# Tuning an antibody interface with a bacterial nucleotidyl transferase domain

The starting design is an antibody Fv set against a bacterial polymerase nucleotidyl transferase domain-containing protein.

Target: MVDRIVRGFAPEQVILFGSYARGEADKDSDVDLLVVLPKIEGSRRQKCVDIRVALHAMGLAKDIVILTPEELAAEKTISGTIGRAVEREGRILYERTH

Starting design: VH: EVQLVQSGAEVKKPGSSVKVSCKASGGSFSIYLISWVRQAPGQGLEWMGVIDPSLGRINYAQKFQGRVTITADESTSTAYMELSSLRSEDTAVYYCARSRGFFNGLYSWGQGTLVTVSS VL: NFMLTQPHSVSESPGKTVTISCTRSSGSIGRYFLQWYQQRPGSAPTTVIYEGSNRPSGVPDRFSGSIDSSSNSASLTISGLKTEDEADYYCQSADWKYYIQVFGGGTKLTVL

Numbering is sequential along each chain, and binder residues are marked heavy or light. Heavy Phe102, Phe103 and Asn104 in CDR-H3 lie along the target strand from Arg91 to Glu95, hydrogen-bonding to its backbone. Light Glu51 engages target Tyr94, while light Trp96 rests in a hydrophobic patch. All structures and binding effects here are computed and have not been tested experimentally.

## Trial 1. Heavy p.Gly101Phe

Heavy Gly101 in CDR-H3 grazes target Ile92, Leu93 and Tyr94. The predicted effect of phenylalanine is strongly unfavorable for binding. The variant has no reliable placement, perhaps because a ring cannot fit so close to the strand.

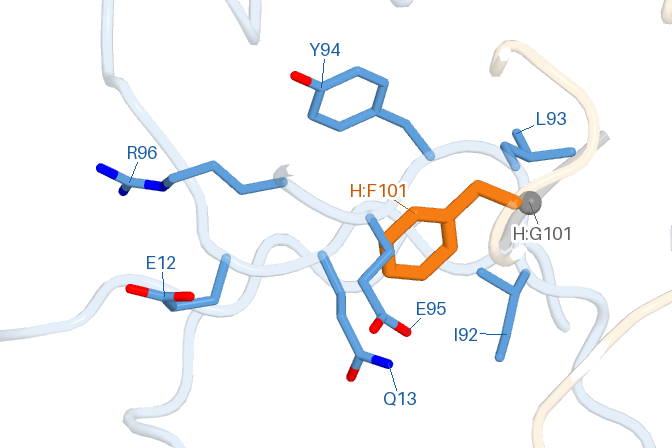
Heavy p.Gly101Phe on the earlier pose near target Ile92 to Arg96, with the old residue gray, the new orange and the target blue. In every panel, a dashed line is a polar contact in that particular model; the description keeps to bonds found in a majority of the models.

## Trial 2. Heavy p.Leu55His

Heavy Leu55 in CDR-H2 brushes target Glu87 and Gly90. Modeling says histidine greatly weakens the interface. No convincing complex emerges, which such faint original contacts do not explain.

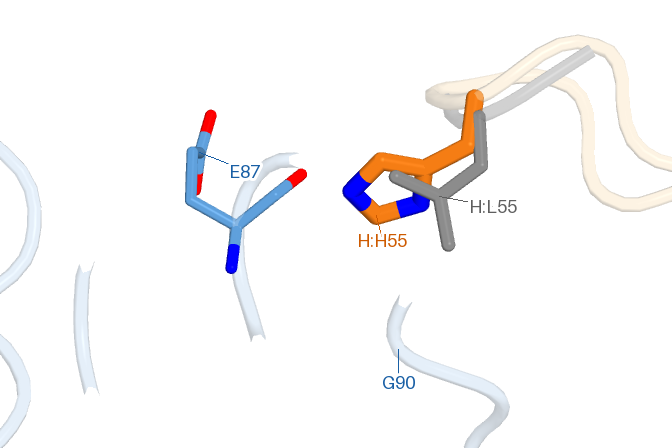
Heavy p.Leu55His on the earlier pose, beside target Glu87 and Gly90.

## Trial 3. Heavy p.Gly101Thr

Threonine replaces the heavy-chain glycine that skims target Ile92 to Tyr94. Predicted binding after this mutation is sharply reduced. Placement is again uncertain, suggesting that the loop needs glycine's small size or backbone freedom.

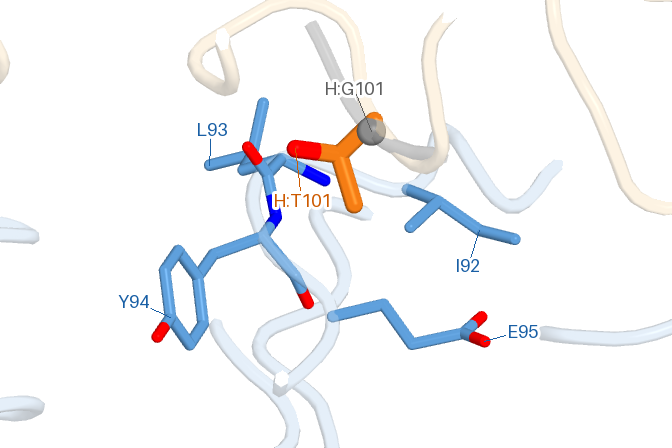
Heavy p.Gly101Thr on the earlier pose, along target Ile92 to Glu95.

## Trial 4. Heavy p.Arg100Glu

Heavy Arg100 in CDR-H3 lies against target Glu95. If glutamate is engineered here, the target is expected to find the binder a far looser partner. The arrangement becomes uncertain, plausibly because a complementary charge gives way to a repelling one.

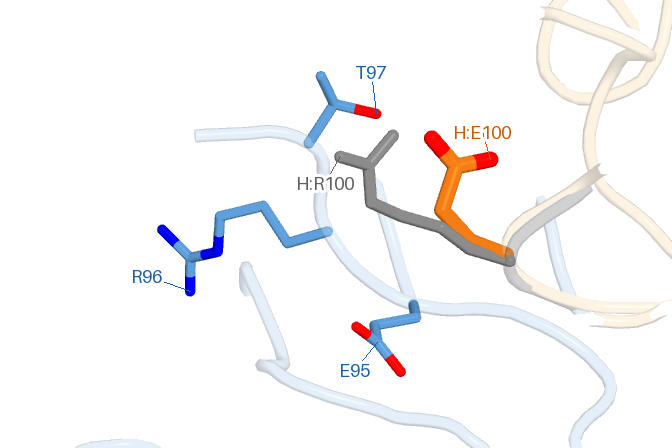
Heavy p.Arg100Glu on the earlier pose, near target Glu95, Arg96 and Thr97.

## Trial 5. Heavy p.Arg100Asn

Heavy Arg100, next to target Glu95, now becomes a short, neutral residue. Introducing asparagine is predicted to lower binding greatly. With no dependable pose here either, repulsion cannot be the whole explanation: arginine's positive charge or reach probably matters.

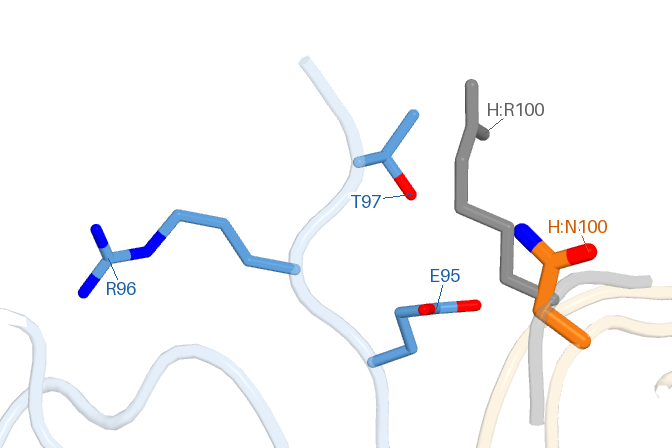
Heavy p.Arg100Asn near target Glu95, Arg96 and Thr97.

## Trial 6. Heavy p.Phe103His + light p.Tyr32His

Heavy Phe103 nestles against target Val2 and Leu93 and bonds to the latter's backbone. Light Tyr32 in CDR-L1 grazes target Asp3. For this variant, predicted affinity falls far below that of the best design so far. The complex is poorly defined. A polar ring may suit the hydrophobic site badly, but neither mutation is tested alone.

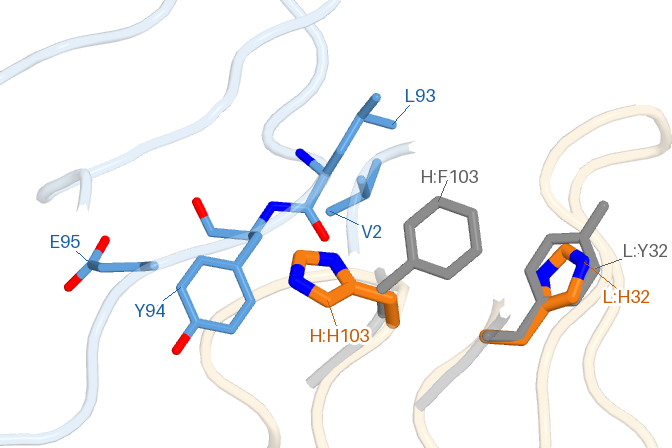
Heavy p.Phe103His + light p.Tyr32His on the earlier pose, with target Val2 and Leu93 to Glu95.

## Trial 7. Light p.Glu51Asp

Light Glu51 in CDR-L2 lies against target Tyr94 and hydrogen-bonds to it. The computed effect of aspartate is strongly unfavorable for binding. The variant finds no clear pose despite keeping its charge, so side-chain length seems important.

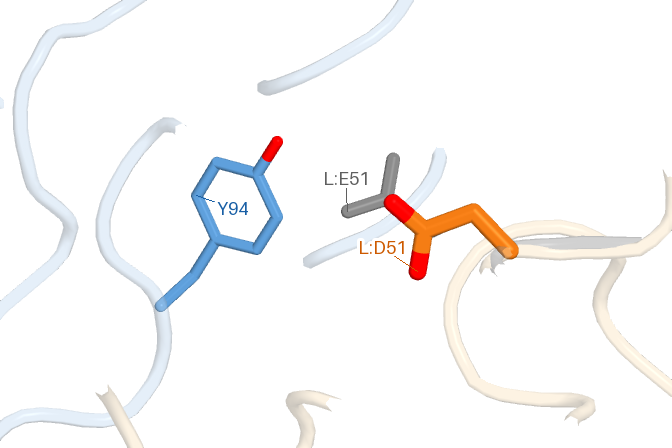
Light p.Glu51Asp on the earlier pose, beside target Tyr94.

## Trial 8. Light p.Gly30Arg + light p.Trp96Ser

Light Gly30 in CDR-L1 just reaches target Asp3, while light Trp96 in CDR-L3 covers target Met1, Tyr20, Val31 and Leu60. Modeling says the pair severely weakens the interface. No trustworthy placement remains. Losing the large hydrophobic ring is a likely cause, although the added arginine may contribute.

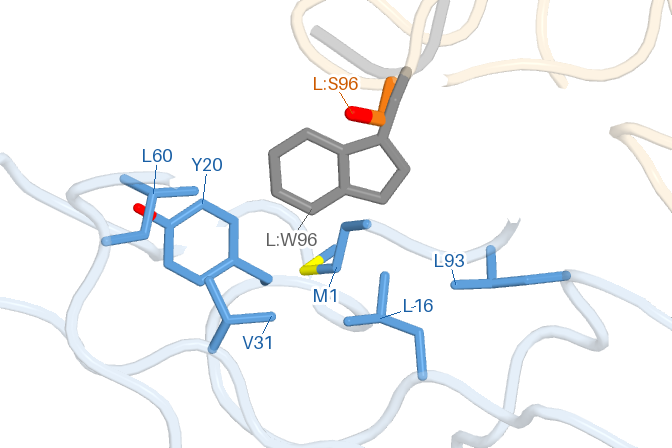
Light p.Trp96Ser on the earlier pose, among target Met1, Tyr20, Val31 and Leu60.

## Trial 9. Heavy p.Phe102Tyr

Heavy Phe102 pairs its backbone with those of target Ile92 and Leu93. Predicted binding after the change to tyrosine is greatly improved, and this becomes the best design so far.

The backbone bonds persist, and the ring now leans on target Arg91. Elsewhere, heavy Tyr32 gains contact and a hydrogen bond with target Glu95. An aromatic ring with a polar tip plausibly suits the neighboring arginine, though the gain may be shared across both sites.

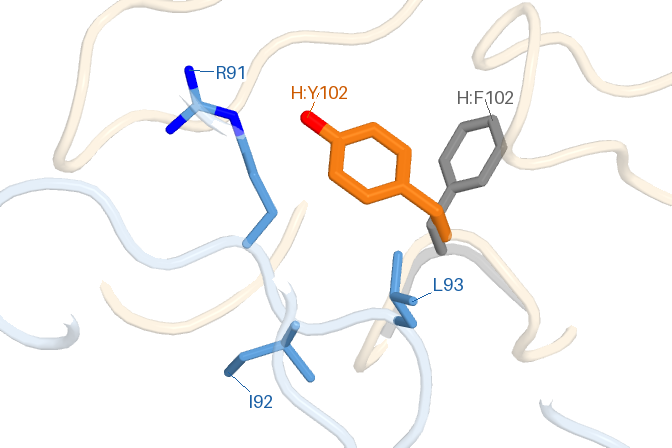
Heavy p.Phe102Tyr beside target Arg91, Ile92 and Leu93.

## Trial 10. Heavy p.Tyr32Lys + heavy p.Arg57Trp

Heavy Tyr32 in CDR-H1 hydrogen-bonds to target Glu95, and heavy Arg57 in CDR-H2 touches target Arg91 despite their like charges. If both mutations are made, the target is expected to find the binder a much looser partner. The pose is unreliable. Any relief of repulsion seems outweighed, but either mutation could be responsible.

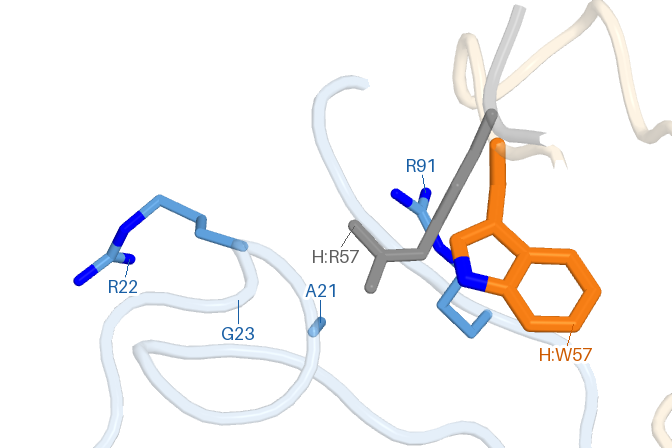
Heavy p.Arg57Trp on the earlier pose, near target Ala21 to Gly23 and Arg91.

## Trial 11. Light p.Glu51Ile

Light Glu51 still hydrogen-bonds to target Tyr94. Introducing isoleucine is predicted to lower binding sharply. The variant cannot be placed with assurance, perhaps because a branched hydrocarbon offers the tyrosine hydroxyl no partner.

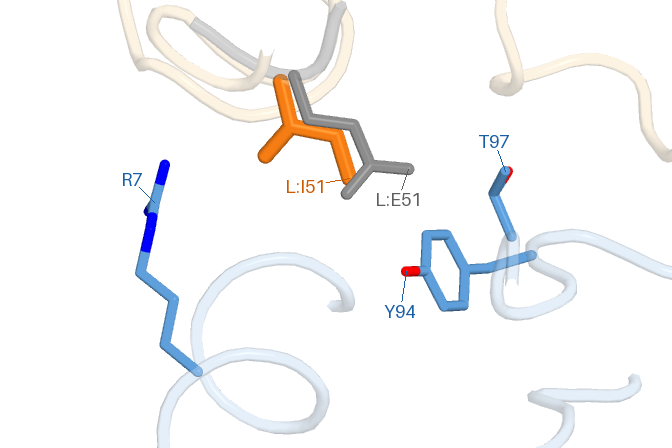
Light p.Glu51Ile on the earlier pose, near target Arg7, Tyr94 and Thr97.

## Trial 12. Light p.Tyr99Val

In the best design so far, light Tyr99 in CDR-L3 only brushes target Leu16. For the valine variant, predicted affinity falls. Valine makes no lasting contact and may be too short to reach the target.

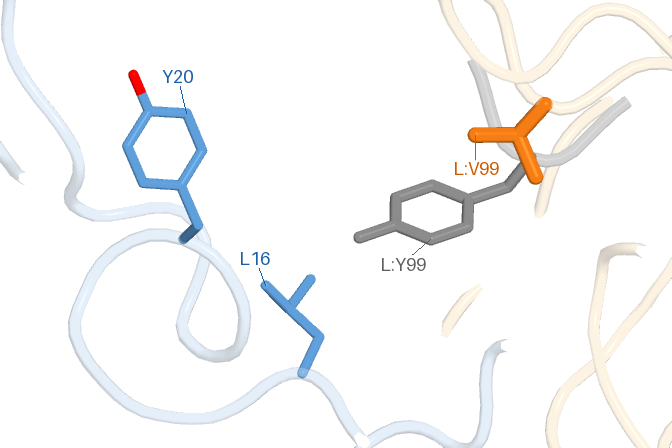
Light p.Tyr99Val near target Leu16 and Tyr20.

## Trial 13. Heavy p.Phe103Leu

Heavy Phe103 sits against target Val2 and Leu93. The predicted effect of leucine is favorable for binding, and the mutation is carried forward.

Leucine keeps those contacts and the backbone bond to target Leu93, so the site apparently needs hydrophobicity more than a ring. Light Trp96 regains target Leu60, while heavy Tyr32 releases target Glu95 and heavy Leu55 draws back from target Glu89. These exchanges do not clearly explain the gain.

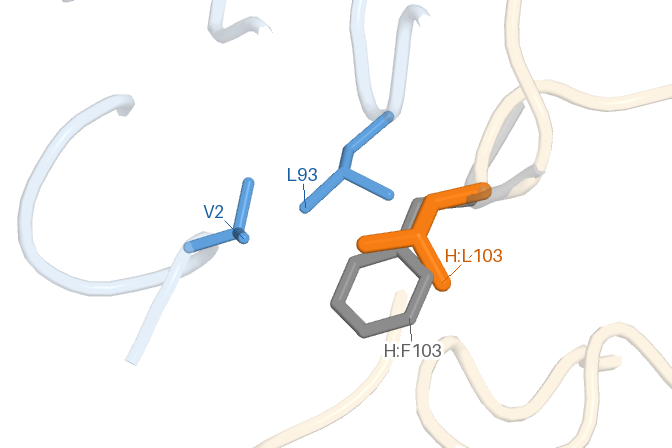
Heavy p.Phe103Leu beside target Val2 and Leu93.

## Trial 14. Light p.Tyr32Asn

Light Tyr32 currently has no consistent target contact. Modeling says asparagine leaves the interface about as strong, and it is not retained.

Light Asn32 hydrogen-bonds to target Asp3 and touches target Val6, while heavy Arg100 gains a salt bridge to target Glu95. However, heavy Arg57 and light Gly30 lose hydrogen bonds, and light Arg31 nears the like charge of target Arg7. Gains and losses may cancel.

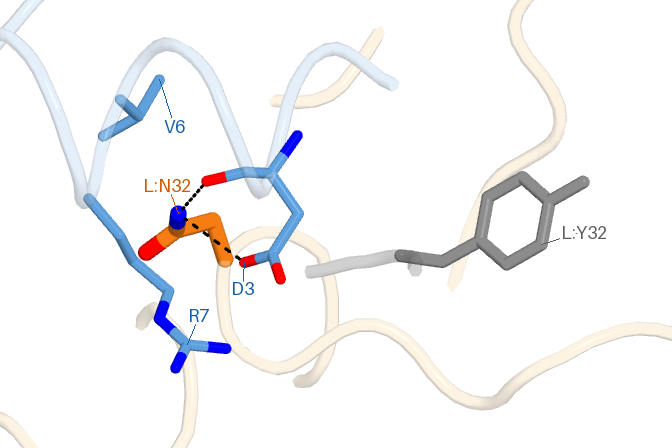
Light p.Tyr32Asn near target Asp3, Val6 and Arg7, with the old binder laid onto the new pose.

## Trial 15. Light p.Lys97Ile

Light Lys97 in CDR-L3 skims target Leu60. Predicted binding after the change is essentially unchanged, so lysine stays. Isoleucine finds no stable contact, and light Trp96 slips from target Leu60 at little apparent cost. The mutated position seems peripheral.

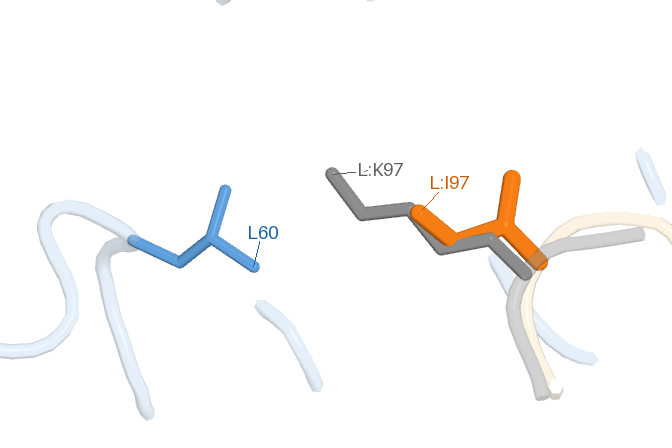
Light p.Lys97Ile near target Leu60.

## Trial 16. Heavy p.Leu55Lys + light p.Tyr99Leu

Heavy Leu55 lightly meets target Glu87 through Gly90, and light Tyr99 now rests on target Arg91. If both mutations are made, the target is expected to find the binder a tighter partner. Both are carried forward.

Heavy Lys55 settles against target Gly90, where nearby glutamates may favor its charge. Light Leu99 keeps contact with target Arg91, perhaps because it reaches farther than valine. Heavy Arg100 gains a salt bridge to target Glu95, and the backbones of light Arg31 and Tyr32 bond to target Asp3, although light Gly30 and Phe33 lose contacts. Neither mutation can be credited alone.

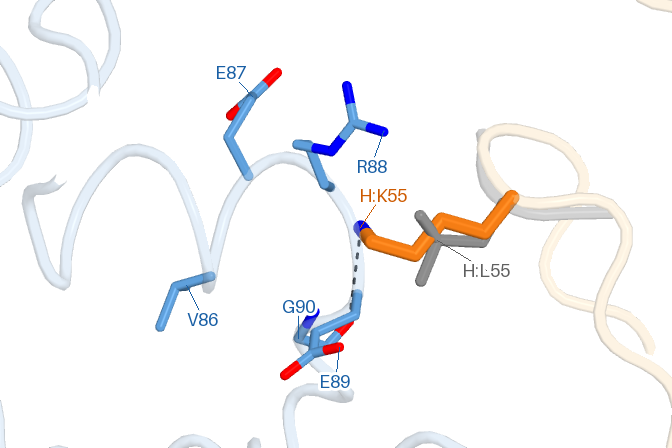
Heavy p.Leu55Lys beside target Val86 to Gly90.

## Trial 17. Light p.Glu51Thr

Light Glu51 retains its contact and hydrogen bond with target Tyr94. Introducing threonine is predicted to lower binding, so glutamate stays. Threonine makes no persistent contact; light Tyr32 closes on target Asp3, but heavy Arg57 loses its packing against target Arg91. As with aspartate, a polar group on a shorter stalk seems insufficient.

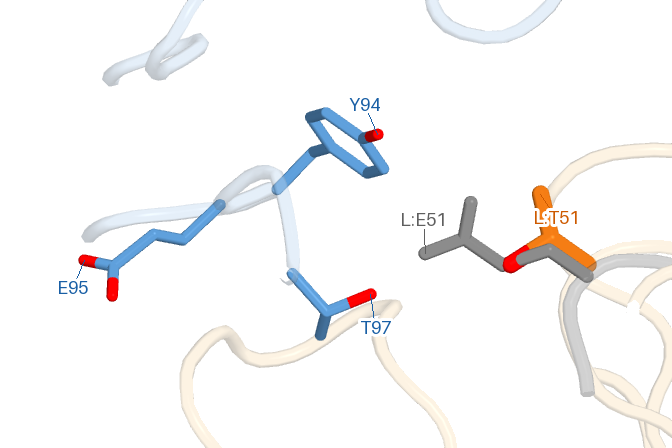
Light p.Glu51Thr near target Tyr94, Glu95 and Thr97.

## The best design and what the target favors

The best design overall comes from trial 16 and carries heavy p.Leu55Lys + heavy p.Phe102Tyr + heavy p.Phe103Leu + light p.Tyr99Leu. Its predicted binding is far better than that of the start, and its interface is modeled with confidence.

Final design: VH: EVQLVQSGAEVKKPGSSVKVSCKASGGSFSIYLISWVRQAPGQGLEWMGVIDPSKGRINYAQKFQGRVTITADESTSTAYMELSSLRSEDTAVYYCARSRGYLNGLYSWGQGTLVTVSS VL: NFMLTQPHSVSESPGKTVTISCTRSSGSIGRYFLQWYQQRPGSAPTTVIYEGSNRPSGVPDRFSGSIDSSSNSASLTISGLKTEDEADYYCQSADWKYLIQVFGGGTKLTVL

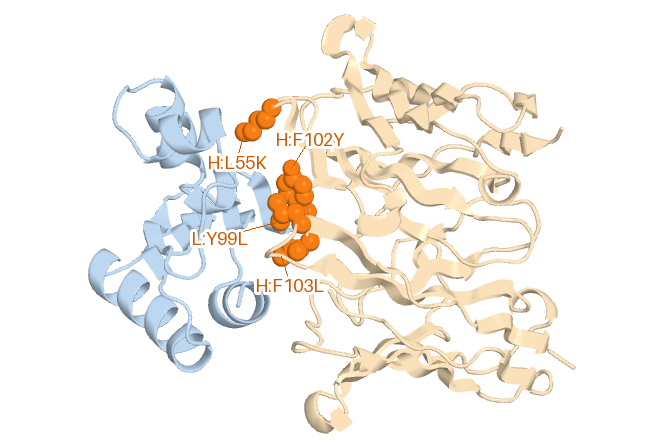
The whole final complex, with the target pale blue, the binder pale orange and side chains that differ from the start as orange spheres.

The predictions favor a CDR-H3 paired with the target strand from Arg91 to Glu95. In the heavy chain, that means long, positive Arg100 facing target Glu95, tiny Gly101, Tyr102 touching and hydrogen-bonding to target Arg91, and hydrophobic Leu103 against target Val2 and Leu93.

In the light chain, they favor Glu51, long and polar enough to bond to target Tyr94, and probably bulky Trp96 over the hydrophobic patch. Heavy Lys55 and light Leu99 are supported as a pair.

They disfavor added bulk at heavy 101, short neutral or acidic residues at heavy 100, histidine at heavy 55, shorter or nonpolar residues at light 51, and valine at light 99.